# A nanobody against a sunflower phytocyanin domain

The starting design is a 123-residue nanobody modelled against the strands and adjoining loops of a phytocyanin domain, a cupredoxin from Helianthus annuus.

Target: MPYLKLNLVAVTIIVMAYMHVSTMVRPSLHFVGGIEGWVPPPEPNYYEKWVKGEKFLKYDTAIFIFDTGSHTLAEVTKEAYDTCNTTNPIYIDTWGPAAVELDTVGVHFYICTMHCKSGQKITVDVKPRNDTF

Starting nanobody: QVQLQESGGGLVQAGGSLRLTCALSERTDNLLMLGWFRQPPGKEREFVASLDLSDGTTHYTDSVKGRFTISRDNAENTLYLQMNSLKTEDTAVYYCAALLRNYDSRRRARFYWGQGTQVTVSS

Here is the predicted structure of the unmutated complex.
Amino acid sequence: MPYLKLNLVAVTIIVMAYMHVSTMVRPSLHFVGGIEGWVPPPEPNYYEKWVKGEKFLKYDTAIFIFDTGSHTLAEVTKEAYDTCNTTNPIYIDTWGPAAVELDTVGVHFYICTMHCKSGQKITVDVKPRNDTF
Amino acid sequence: QVQLQESGGGLVQAGGSLRLTCALSERTDNLLMLGWFRQPPGKEREFVASLDLSDGTTHYTDSVKGRFTISRDNAENTLYLQMNSLKTEDTAVYYCAALLRNYDSRRRARFYWGQGTQVTVSS
């Protein structure tokens, strides 16, 4: 079995590169809606404004804070999102708070099935991640 | 299945301090986050503080920044919330929460909750 000998400079560079990768980009938690949580928005465009301050990467987790029974979290198609059609969601969670792992790059649409027409809806654009854990 | 038990609540004067403790019943390697939430009288449960277990990053709601500190004793499998400079608006039932990755094909992560501990801040 062949053995590779690394000089001290090469070993140092590999260790430093590994440490940078290990500490630079880790999966993040996103508390949807910030201080308000997952509610009918207190003003128009609340969730649109909130998402502008966030960067969603693959493997991040979105956390929706709500009381069970008063709200839901559903992932829906774009068409269902635009029309607030609450039948046949891709995924629904009726127990709050809920956590969604962002496993798929692309645009995802979430609504509360009870308050979608009141603006409790959000679009999450998941971007690729250059490193993995 | 993990169980969470809070302690350390009570009655305290405004400006005072309390330290909440949350004991976890078992260790798991699928723990993503530990946190504290609170439910003020007549209000919905709200976020207070979190500890991301992947990198040790902490987060706080704005109203408690600089006054509250979340920390973990891994050897004792215990989460803490140090609450200083308490205000009457901090009165609430405080809940410990754990977010665990569930490798079941239908659900990827799930919250687990303690029963809560009452904190009352009097003027």

All structures and effects on binding here come from computation, not experiment. Numbering runs sequentially along each chain, without an antibody scheme.

In the nanobody's CDR3 loop, Leu99 and Phe111 cover target Ile63, Pro97 and Ala99, while Arg101 forms a salt bridge with target Glu101. Met33 of CDR1 meets target Leu29. Framework residues Phe37, Phe47 and Trp113 rest on target Ile65, Phe31 and Pro97, respectively.

## Leucine 99 to arginine, arginine 107 to proline

Both replacements fall in CDR3, where Leu99 lies against target Ile63 and Ala99, and Arg107 has no lasting partner. If they are made, predicted binding is much poorer. No reliable pose emerges. A charge on a nonpolar patch is a plausible cause, though the two effects are not separated.

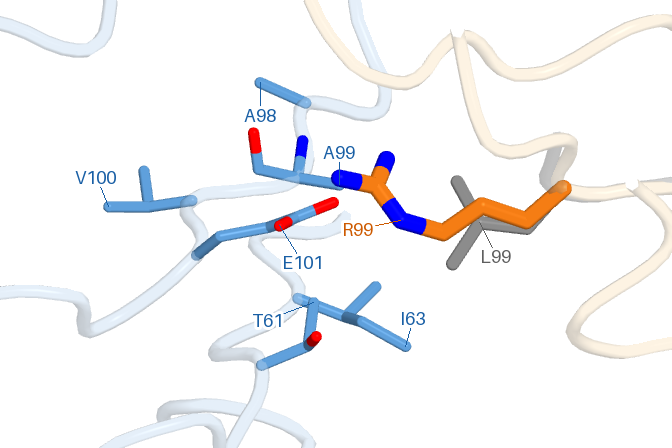
Leucine 99 to arginine, overlaid on the earlier pose, with the old side chain gray, the new one orange and target residues including Ile63 and Ala99 blue. Each close-up shows one of several predicted models, with close polar atoms joined by dashes; the text follows the consensus of the predictions, so the two can differ.

## Methionine 33 to phenylalanine, alanine 109 to glutamine

Met33 contacts target Leu29, and Ala109 of CDR3 grazes target Ala99 and Glu101. Relative to the working design, this candidate is predicted to bind about the same, and it is not kept. The pose shifts, with Phe33 reaching target Leu29, Phe31 and Ile63, and Gln109 brushing target Ala99. The ring's wider reach brings no evident net gain.

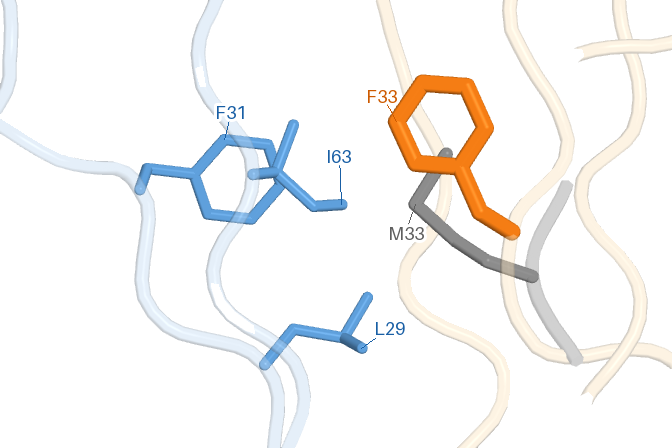
Methionine 33 to phenylalanine, beside target Leu29, Phe31 and Ile63.

## Aspartate 52 to glutamate, leucine 99 to proline

Asp52 of CDR2 lightly touches target Pro27 and Leu29, while Leu99 covers target Ile63 and Ala99. The replacements seem to diminish predicted affinity, and the candidate cannot be placed with confidence. Proline may sacrifice leucine's packing and strain the backbone, although the longer glutamate could also contribute.

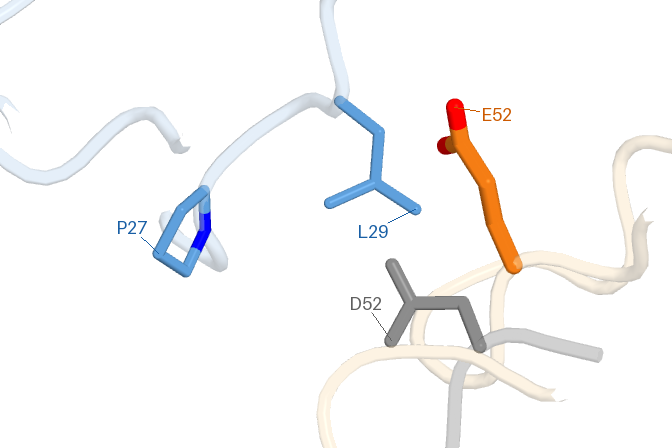
Aspartate 52 to glutamate, near target Pro27 and Leu29.

## Phenylalanine 111 to aspartate

The ring of Phe111 rests on target Ile63 and Pro97. If aspartate takes its place, binding is expected to be far poorer. The model finds no dependable pose. A short carboxylate probably cannot cover this nonpolar surface, and shedding its water there would be costly.

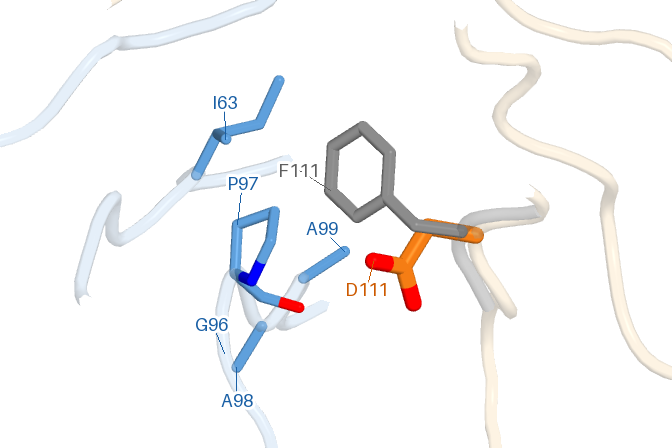
Phenylalanine 111 to aspartate, overlaid on the earlier pose near target Ile63 and Pro97.

## Aspartate 55 to asparagine, alanine 109 to proline

Asp55 of CDR2 just reaches target Arg26, as Ala109 does target Ala99 and Glu101. Relative to the working design, the candidate is predicted to bind far better, and both replacements carry forward.

Asn55 now lies against target Arg26, and both it and binder Ser54 hydrogen-bond to the backbone of target Pro27. Pro109 settles onto target Ala99 and Glu101. An amide can donate a hydrogen bond where a carboxylate cannot, which may help secure CDR2, but this pairing isolates neither replacement.

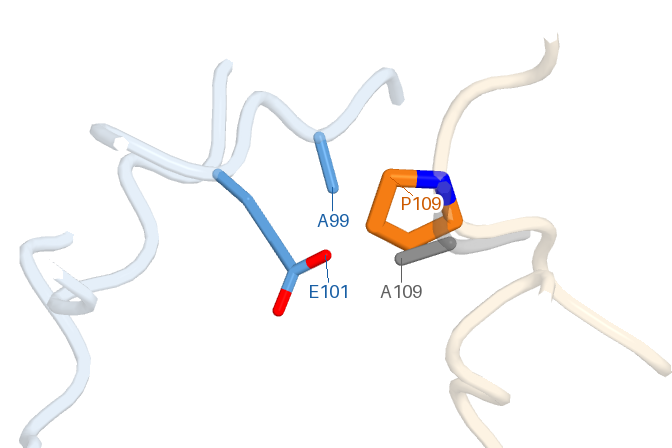
Alanine 109 to proline, beside target Ala99 and Glu101.

## Leucine 32 to isoleucine

Leu32 of CDR1 makes only glancing contact with target Thr61. Isoleucine seems to enhance computed affinity and joins the working design. Ile32 brushes target Leu29 as well as Thr61. Branching nearer the backbone may improve the fit, but such faint contacts explain little.

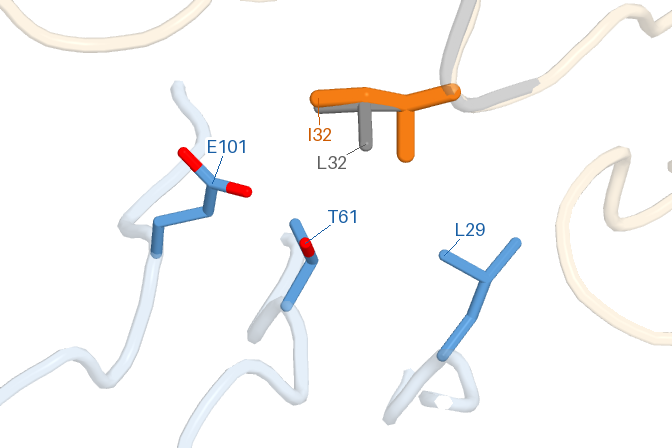
Leucine 32 to isoleucine, with the old binder overlaid on the new pose near target Leu29, Thr61 and Glu101.

## Arginine 108 to methionine, phenylalanine 111 to isoleucine

In the working design's CDR3, Arg108 lies along target Tyr91 and forms a salt bridge with target Asp93, while Phe111 meets target Pro97. With both replaced, predicted binding is much poorer. The pose becomes uncertain. Methionine cannot keep the charge pair and isoleucine lacks a flat aromatic face, so either loss could matter.

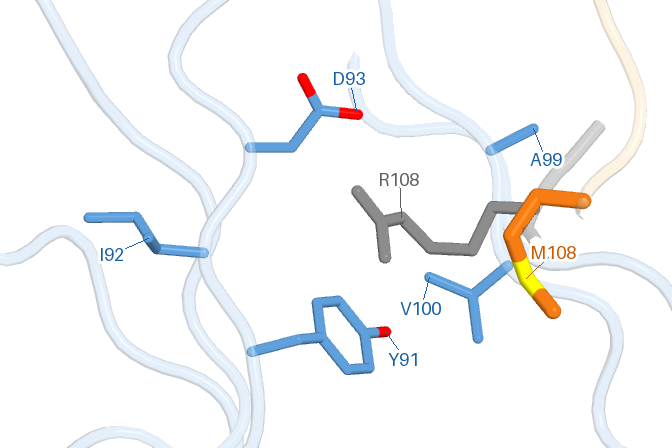
Arginine 108 to methionine, overlaid on the earlier pose near target Tyr91 and Asp93.

## Leucine 99 to isoleucine, phenylalanine 111 to tryptophan

Leu99 contacts target Ile63 and Ala99, and Phe111 contacts target Pro97. Relative to the working design, this candidate is expected to bind far worse.

Yet Ile99 keeps the same partners, and Trp111 spreads over target Ile63, Pro97, Ala98 and Ala99, hydrogen-bonding to that proline's backbone. These contacts do not explain the loss. Side-chain shape may matter here as well as hydrophobicity.

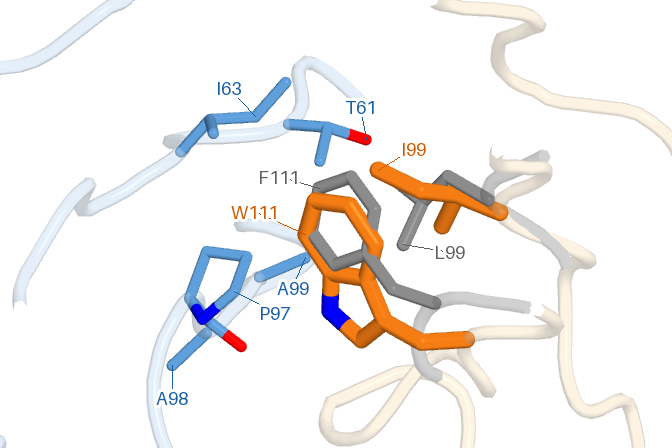
Leucine 99 to isoleucine and phenylalanine 111 to tryptophan, beside target Ile63, Pro97 and Ala99.

## Phenylalanine 111 to glutamate

Phe111, resting on target Pro97, is the only residue changed. Glutamate seems to diminish predicted affinity sharply, leaving no trustworthy pose. Its extra length over aspartate offers no rescue, suggesting that this nonpolar site is ill suited to an acid.

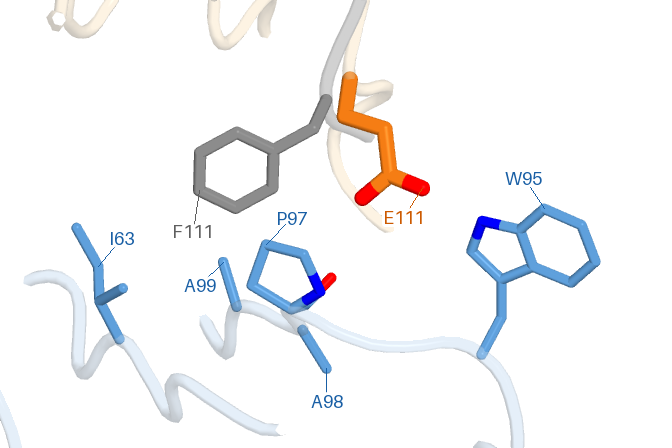
Phenylalanine 111 to glutamate, overlaid on the earlier pose near target Ile63, Trp95 and Pro97.

## Aspartate 52 to leucine, threonine 58 to serine

In CDR2, Asp52 now touches target Leu29 and hydrogen-bonds to its backbone, whereas Thr58 has no consistent contact. If both are replaced, modelled binding is far poorer.

Leu52 still touches target Leu29, Ser58 remains free, and binder Phe47 loses contact with target Ile65. Leucine's side chain cannot form the hydrogen bond, a likely though unisolated cause.

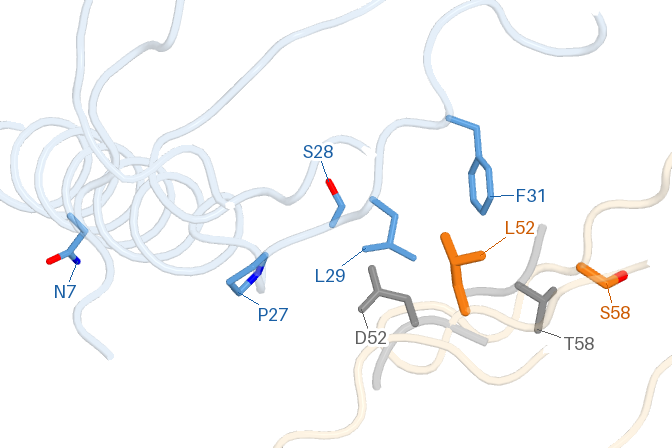
Aspartate 52 to leucine and threonine 58 to serine, with target Pro27, Leu29 and Phe31.

## Isoleucine 32 to threonine, serine 105 to glycine

Ile32 skims target Leu29 and Thr61, and Ser105 of CDR3 has no stable partner. Relative to the working design, the pair is predicted to bind far worse.

Neither new residue holds a target contact, the pose moves, and binder Asp52 loses its hydrogen bond to target Leu29. A smaller, polar threonine or a more flexible glycine may unsettle the loops.

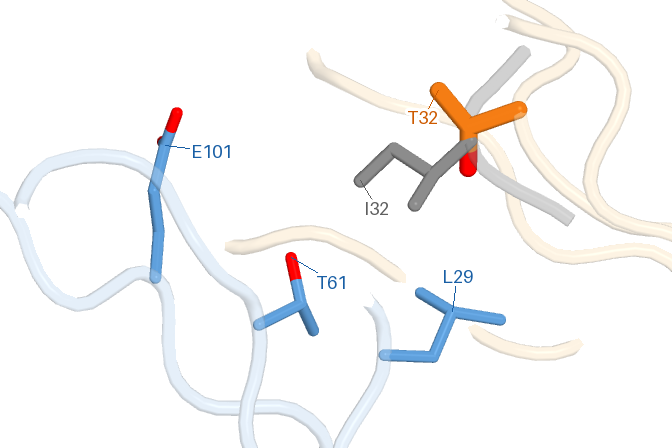
Isoleucine 32 to threonine, with target Leu29, Thr61 and Glu101.

## Threonine 57 to isoleucine

Thr57 of CDR2 makes no persistent contact with the target. Isoleucine seems to leave computed affinity about intact and is not adopted. It too finds no partner, so its added nonpolar surface presumably goes unused.

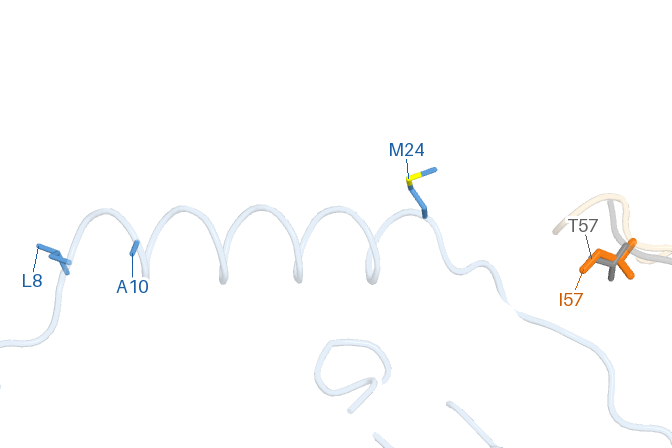
Threonine 57 to isoleucine, with target Leu8, Ala10 and Met24.

## Serine 105 to aspartate, arginine 107 to proline

Neither of these CDR3 residues steadily engages the target. If both are replaced, binding is expected to be better, and this candidate becomes the working design.

The new residues also lack steady partners, and binder Pro109 loses its packing against target Ala99, so contacts do not account for the gain. Proline's rigidity or the reduced positive charge may influence the loop's shape.

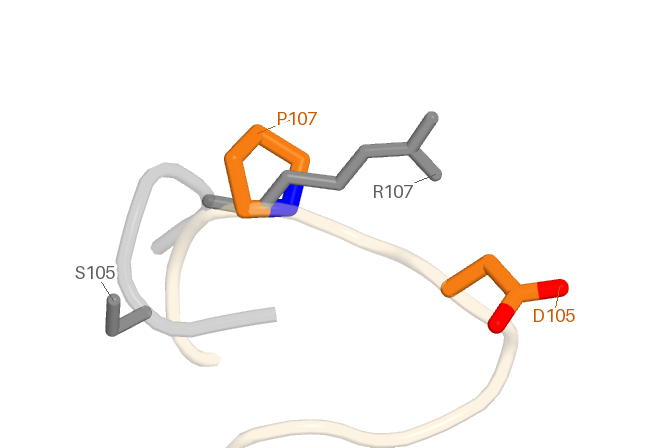
Serine 105 to aspartate and arginine 107 to proline, with the old binder overlaid on the new pose and no target residue near enough to draw.

## Proline 109 to alanine

Pro109 now leans on target Glu101, and this replacement restores the starting residue. Relative to the working design, it is predicted to bind better and is kept.

Ala109 rests on target Ala99, and their backbones share a hydrogen bond. Binder Pro107 meets target Tyr91 and pairs its backbone with that of target Glu101, while binder Arg108 hydrogen-bonds to the backbone of target Ile92. Alanine has the backbone NH that proline lacks, which probably lets this version of CDR3 align with the target strand. The earlier paired gain may therefore owe more to Asn55.

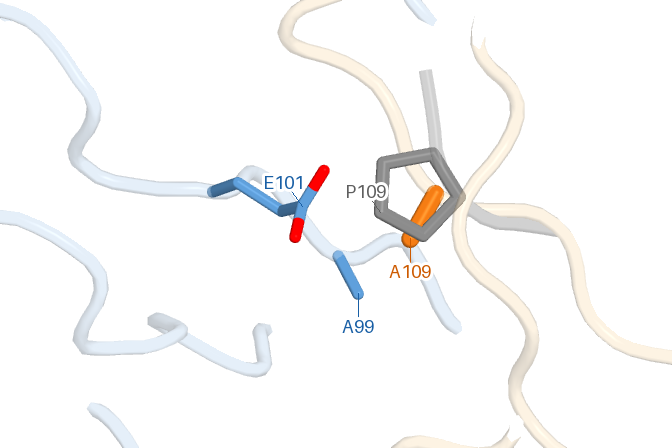
Proline 109 to alanine, beside target Ala99 and Glu101.

## Arginine 106 to serine

Arg106 of CDR3 forms salt bridges with target Glu101 and Asp103. Serine seems to diminish predicted affinity and is not retained.

Ser106 only grazes target Glu101. That glutamate gains a hydrogen bond from the backbone of binder Asn102, and binder Ala109 transfers its packing to it from target Ala99. These adjustments apparently fail to offset the lost charge pairs.

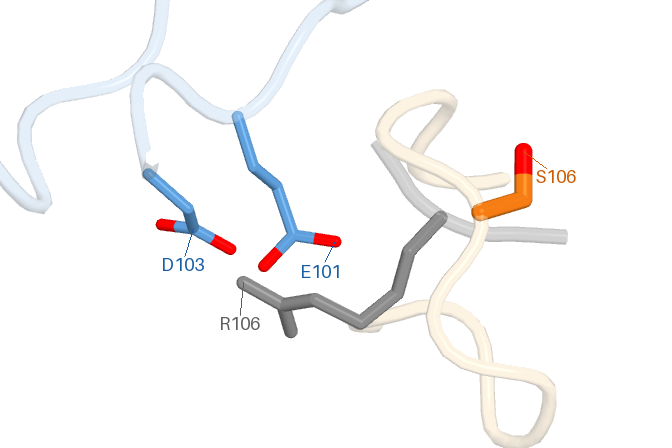
Arginine 106 to serine, near target Glu101 and Asp103.

## What the target asks of a binder

The best design carries leucine 32 to isoleucine, aspartate 55 to asparagine, serine 105 to aspartate and arginine 107 to proline. It is predicted to bind far better than the start, through a confidently modelled interface.

Final nanobody: QVQLQESGGGLVQAGGSLRLTCALSERTDNLIMLGWFRQPPGKEREFVASLDLSNGTTHYTDSVKGRFTISRDNAENTLYLQMNSLKTEDTAVYYCAALLRNYDDRPRARFYWGQGTQVTVSS

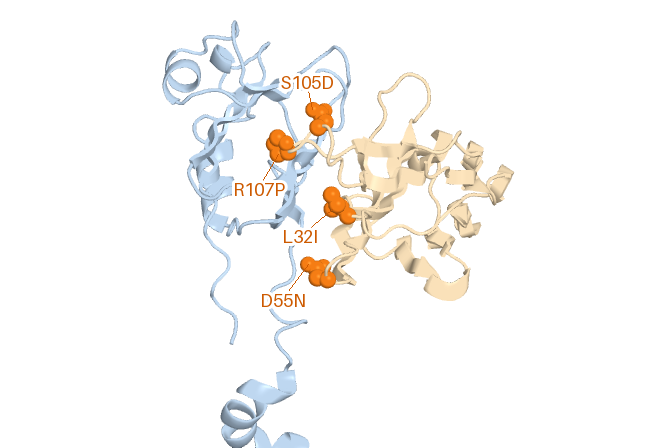
The final complex, with the target pale blue, the binder pale orange and side chains that differ from the start as orange spheres.

The predictions favor a nonpolar center, with binder Leu99 on target Ile63 and Ala99 and binder Phe111 on target Pro97, flanked by Ile32, Met33 and the framework aromatics. In CDR2, they favor polar Asp52, Ser54 and Asn55, which hydrogen-bond to the target backbone at Leu29 and Pro27. In CDR3, they favor Arg106 and Arg108 facing the target's acidic residues, Asp105 together with Pro107, and, in that setting, a free backbone NH at position 109.

They disfavor acids at binder position 111 and removal of the charge at 106. Candidates that replace Leu99, Asp52 or Arg108 also fare worse, although always alongside another change. Larger side chains and extra contacts do not by themselves ensure better predicted binding.